# Nanobody replacements at the surface of methylmalonyl-CoA epimerase

The surface covered by the binder consisted mainly of a short helix rich in lysine, arginine and alanine, together with neighbouring loops. It belonged to a methylmalonyl-CoA epimerase from the Bacteroidota/Chlorobiota group, and the binder was a 123-residue nanobody. All structures and binding changes described here were computed, not measured.

Target sequence: MQKIEHLGIAVHNLQESEEIYSRLFGTGPYKRESVESESVTTSFFRVGANKIELLESTAEDGPIAKFLAKRGEGIHHVAFAVDDIHSEMQRLRDEGFRLLNEEPKRGADNKLIAFVHPKDSSGVLIELCQEIK

Starting nanobody: QVQLVESGGALVQPGGSLRLSCAASGFTVSTWLMRWYRQAPGKEREWVAGIAAGKNYTSYEDSVKGRFTISRDDARNTVYLQMNSLKPEDTAVYYCAARRDRGLFSFLAPEYWGQGTQVTVSS

Residues were numbered sequentially along each chain, without an antibody scheme. Initially, binder Leu33, Arg35, Trp47, Ala52, Tyr57 and Ser59 surrounded the target helix from Ala65 to Arg71. In CDR3, Asp101 met target His12, Gly72 and Glu73, Leu104 lay against target Ile9 and Tyr21, and Leu108 rested on target Arg71. Each variant was built from and compared with the baseline, the best design up to that point.

## CDR2 and CDR3 around the helix

Per the model, A52Y/G103K probably lowered affinity sharply. Binder Ala52 had fitted against target Leu68 and Ala69, while Gly103 had grazed target Glu73 and Gly74. The variant could not be placed reliably on the target. Enlarging two small residues may have crowded the interface, but neither replacement was tested alone.

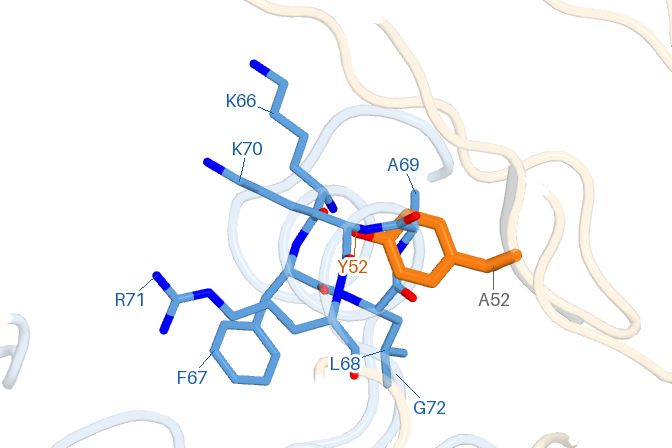
A52Y overlaid on the baseline pose near target Leu68 and Ala69, with the old side chain gray, the new one orange and target residues blue. Dashes in these pictures mark polar contacts in a single prediction; the description keeps to bonds found in a majority of the models.

I51T/D101K was predicted to make the nanobody bind far worse. Binder Ile51 had only brushed target Ala69, whereas Asp101 had hydrogen-bonded to target His12 and the Glu73 backbone. No dependable pose emerged. Lysine might seem to suit the acidic Glu73, but its side chain cannot accept hydrogen bonds as aspartate does. Its share of the loss remained unresolved.

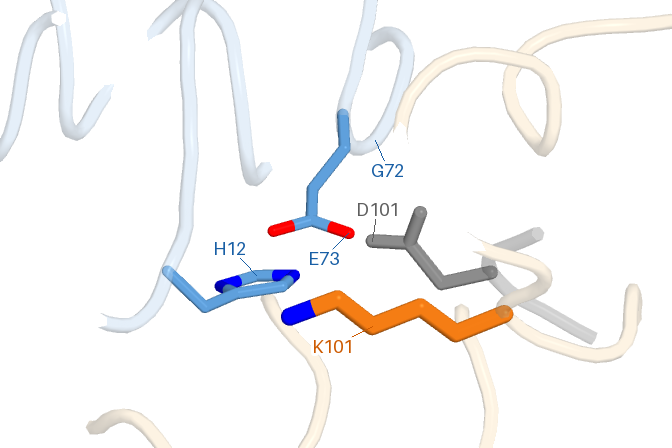
D101K overlaid on the baseline pose beside target His12, Gly72 and Glu73.

Predicted affinity for the A53V variant went down. Binder Ala53 had made marginal contact with target His12, and the binding geometry with valine was uncertain. A branched side chain may have been hard to accommodate in this part of CDR2.

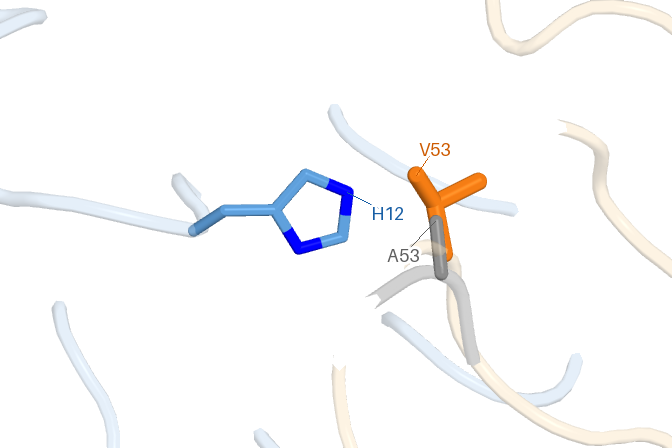
A53V beside target His12.

Modeling suggested that, upon S59I, the binder lost much of its affinity. Binder Ser59 had lain against target Lys66, and the variant had no well-defined pose. A small hydroxyl group plausibly suited this charged stretch of helix better than a branched hydrocarbon.

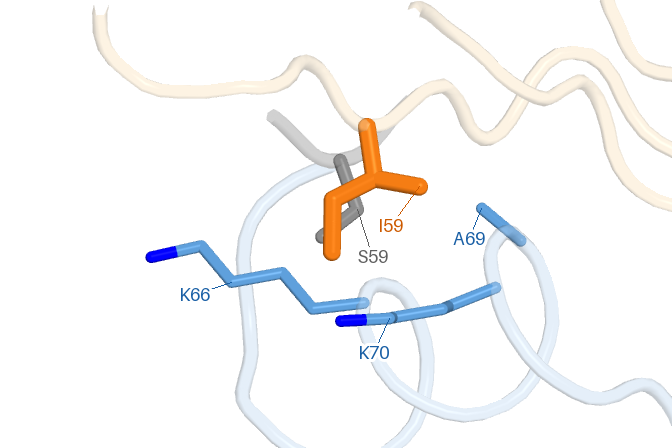
S59I near target Lys66, Ala69 and Lys70.

## CDR3 and the adjoining surface

When L104Y was introduced into the baseline, modelled binding was greatly weakened. Binder Leu104 had made nonpolar contacts with target Ile9 and Tyr21. The tyrosine's contacts could not be established, but its rigid ring and polar tip may have fitted this patch poorly.

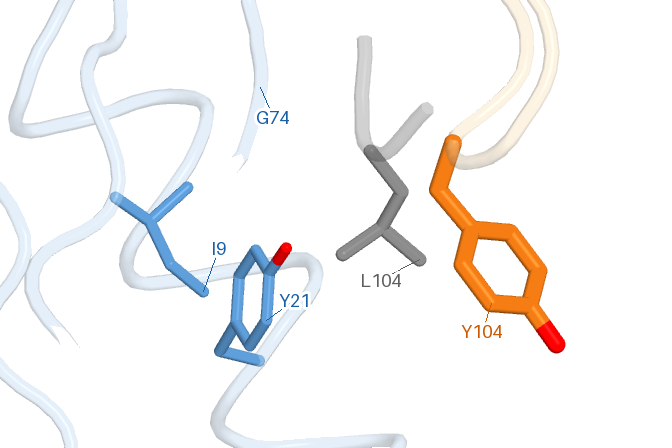
L104Y overlaid on the baseline pose near target Ile9, Tyr21 and Gly74.

With L108D, computed affinity increased relative to the baseline. Like leucine, binder Asp108 rested against target Arg71, but it also formed a salt bridge with it, a likely source of the gain. Elsewhere, binder Arg99 acquired a hydrogen bond to the Arg71 backbone, and binder Lys65 no longer sat near the similarly charged target Lys66. This variant replaced the starting design as the baseline.

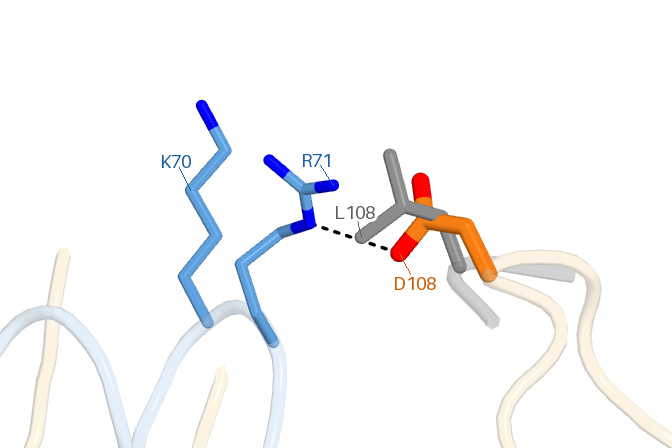
L108D beside target Lys70 and Arg71.

According to the model, D101S probably reduced affinity. Binder Asp101 had hydrogen-bonded to target His12 and the Glu73 backbone, whereas serine only skimmed those residues. Losing these bonds apparently outweighed any relief of charge repulsion with Glu73.

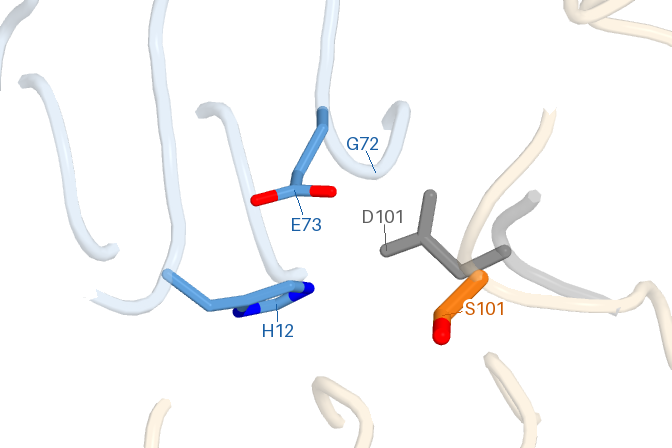
D101S near target His12, Gly72 and Glu73.

N56R/D101S made the nanobody bind much worse in the prediction. Binder Asn56 had lacked a stable contact, and arginine only just reached target Glu60. Here binder Ser101 hydrogen-bonded to target His12 and, backbone to backbone, to Glu73, while binder Phe105 gained contact with target Ile75. The larger loss than with D101S alone implicated N56R, although the contacts did not explain it.

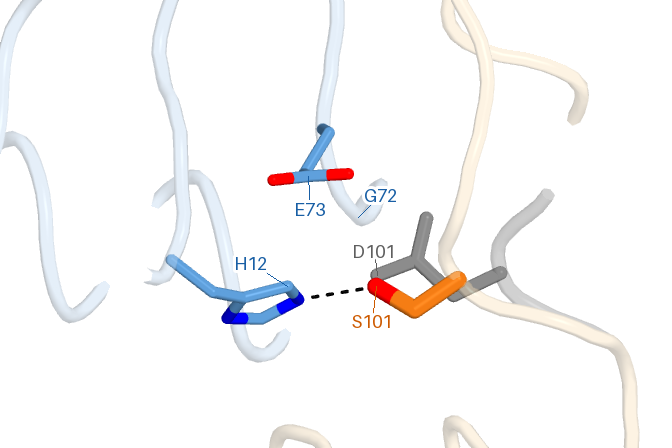
D101S in the N56R/D101S variant, with target His12, Gly72 and Glu73.

Predicted affinity fell for the D108A variant. Binder Asp108 had both touched target Arg71 and paired with its charge, and alanine kept no persistent contact. This supported a useful role for the salt bridge in this baseline, which was retained.

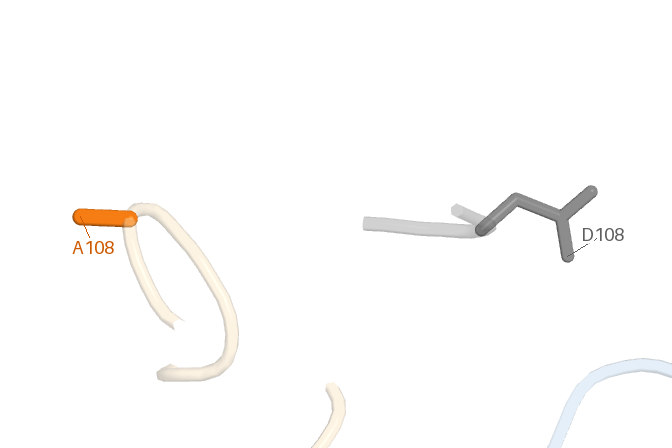
D108A with the baseline binder overlaid on the new pose and no target residue near enough to draw.

## The helix face and its flanks

Modeling indicated that, upon I51L/Y57Q, the binder lost a great deal of affinity. Binder Tyr57 had spread across target Ser57, Glu60, Ala65 and Leu68, while Ile51 had scarcely met target Ala69. The variant's placement was unreliable. Removal of the broad aromatic ring was a plausible cause, though I51L could also have contributed.

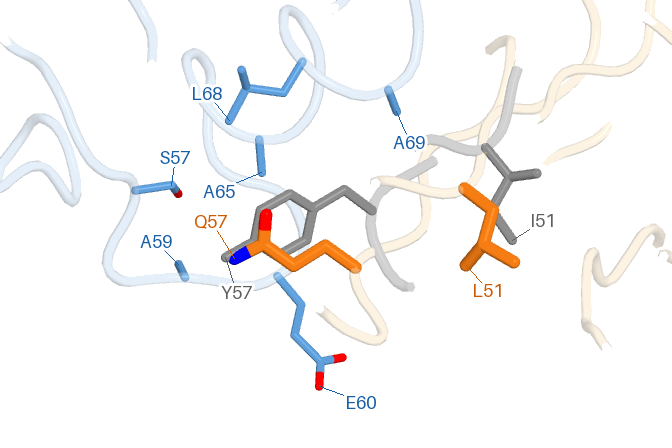
I51L/Y57Q near target Ser57, Glu60, Ala65, Leu68 and Ala69.

Introducing G50A into the baseline severely weakened predicted binding. Binder Gly50 had sat at the edge of contact with target Ala69, and one added methyl group left no credible pose. The position may have required either glycine's small size or its backbone freedom.

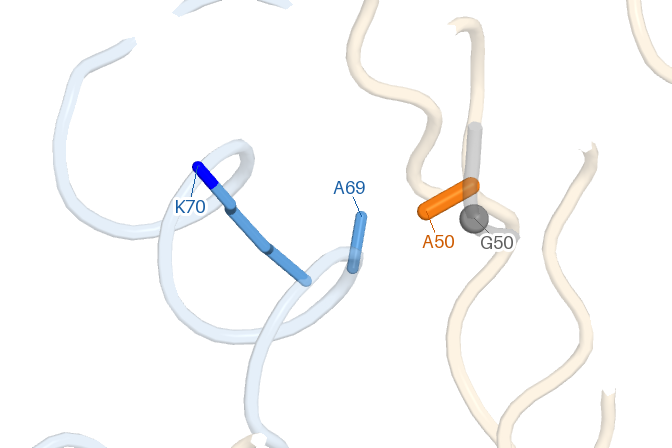
G50A beside target Ala69 and Lys70.

For A53L/Y57N, expected affinity decreased steeply relative to the baseline. The pair enlarged binder Ala53 beside target His12 and removed the Tyr57 ring from the target helix, and the new contacts were indeterminate. Both replacements resembled earlier unfavorable ones, so either could have been responsible.

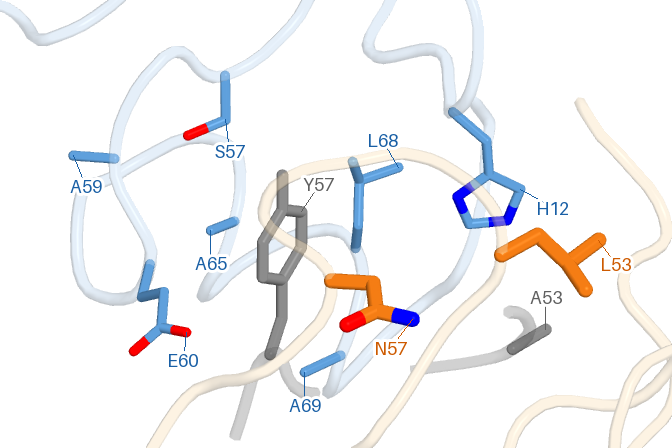
A53L/Y57N near target His12, Ser57, Glu60, Ala65 and Leu68.

Per the model, A53L/R99Y probably cut affinity by a wide margin. Binder Ala53 had bordered target His12, and Arg99 had bonded to the backbone of target Arg71. No trustworthy pose remained. Bulk at position 53 would fit the A53V result, but the effect of tyrosine could not be separated from it.

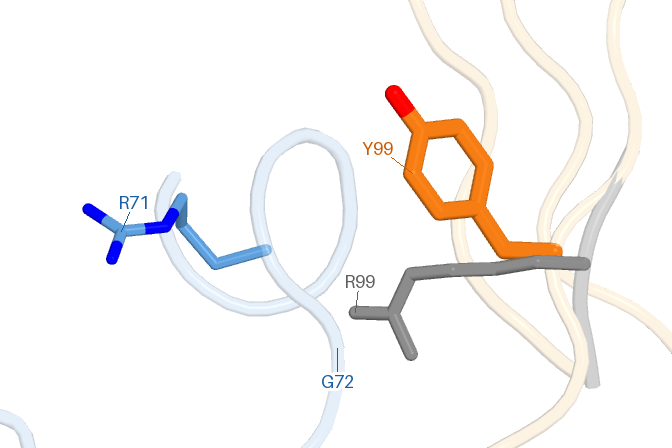
R99Y overlaid on the baseline pose beside target Arg71 and Gly72.

G50F/S59Q was computed to make the nanobody bind far worse. Binder Gly50 and Ser59 had faced target Ala69 and Lys66, respectively, and the variant had no settled placement. The larger side chains may have held the helix away from the binder.

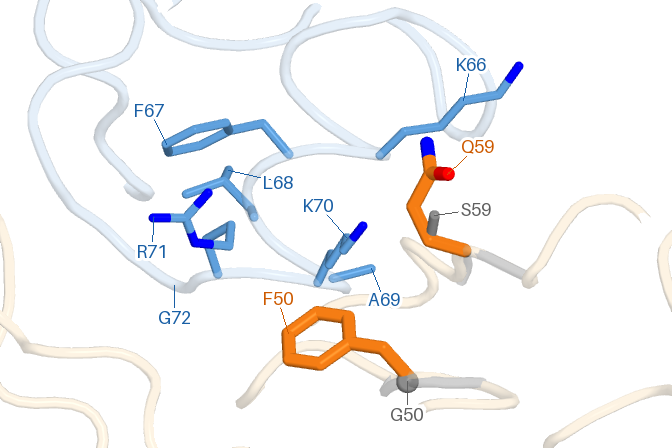
G50F/S59Q overlaid on the baseline pose along target Lys66 to Gly72.

Predicted affinity for G50F alone also dropped sharply. Binder Gly50's light contact with target Ala69 gave way to an undetermined pose. Phenylalanine thus sufficed for a large loss without S59Q, consistent with G50A and with little room at this position.

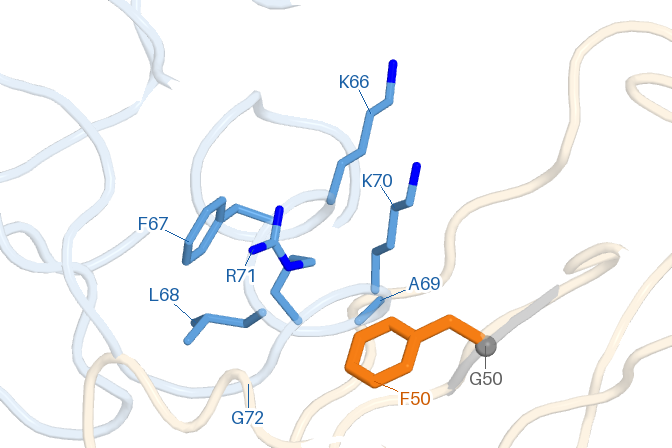
G50F overlaid on the baseline pose near target Ala69 and its neighbours.

## The two ends of CDR3

Modeling suggested that, upon R99K/D108L, the binder gained affinity. Binder Arg99 and Asp108 had both engaged target Arg71, yet neither Lys99 nor Leu108 held a steady contact. Instead, binder Asp101 added a backbone hydrogen bond to target His12, Arg102 formed a salt bridge with target Glu16, and Leu104 reached target Leu24. CDR3 may have settled differently, trading contacts at its ends for others near its middle. This variant became the baseline.

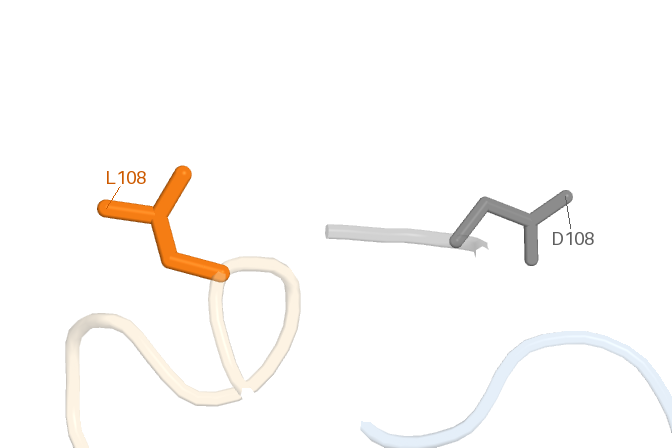
D108L with the previous binder overlaid on the new pose and no target residue near enough to draw.

## The whole interface

The R99K/D108L variant was the best design overall. Its predicted binding was far better than the starting design's, and its interface was modelled with moderate confidence. Because position 108 had returned to leucine, R99K was the only net replacement and accounted for that difference, presumably indirectly.

Final nanobody: QVQLVESGGALVQPGGSLRLSCAASGFTVSTWLMRWYRQAPGKEREWVAGIAAGKNYTSYEDSVKGRFTISRDDARNTVYLQMNSLKPEDTAVYYCAAKRDRGLFSFLAPEYWGQGTQVTVSS

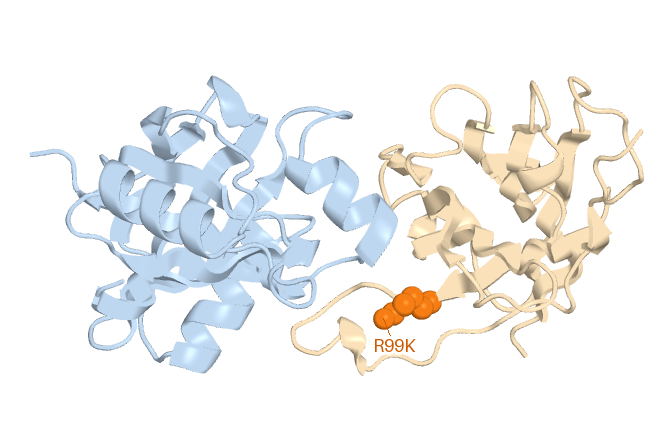
The final complex, with the target pale blue, the binder pale orange and the R99K side chain as orange spheres.

The predictions favored a close fit around the target helix. Binder Leu33 and Trp47 supplied nonpolar contact, Arg35 bonded to the backbone of target Lys70, and aromatic Tyr57 covered target Ala65 and Leu68. Small residues were favored at binder positions 50, 53 and 59, and possibly 52.

Beside the helix, the favored design had binder Lys55 and Asp101 hydrogen-bonding to target His12, positive Arg102 facing target Glu16, and aliphatic Leu104 against target Ile20, Tyr21 and Leu24. Lysine was preferred to arginine at binder position 99 when 108 was leucine. Aspartate at 108 helped alongside Arg99 but was never tested with Lys99.

The predictions argued against any side chain at binder position 50, added bulk at 53 or 59, tyrosine at 104, and loss of Asp101. They also disfavored replacing Tyr57 with a smaller polar residue, although that evidence came only from paired replacements.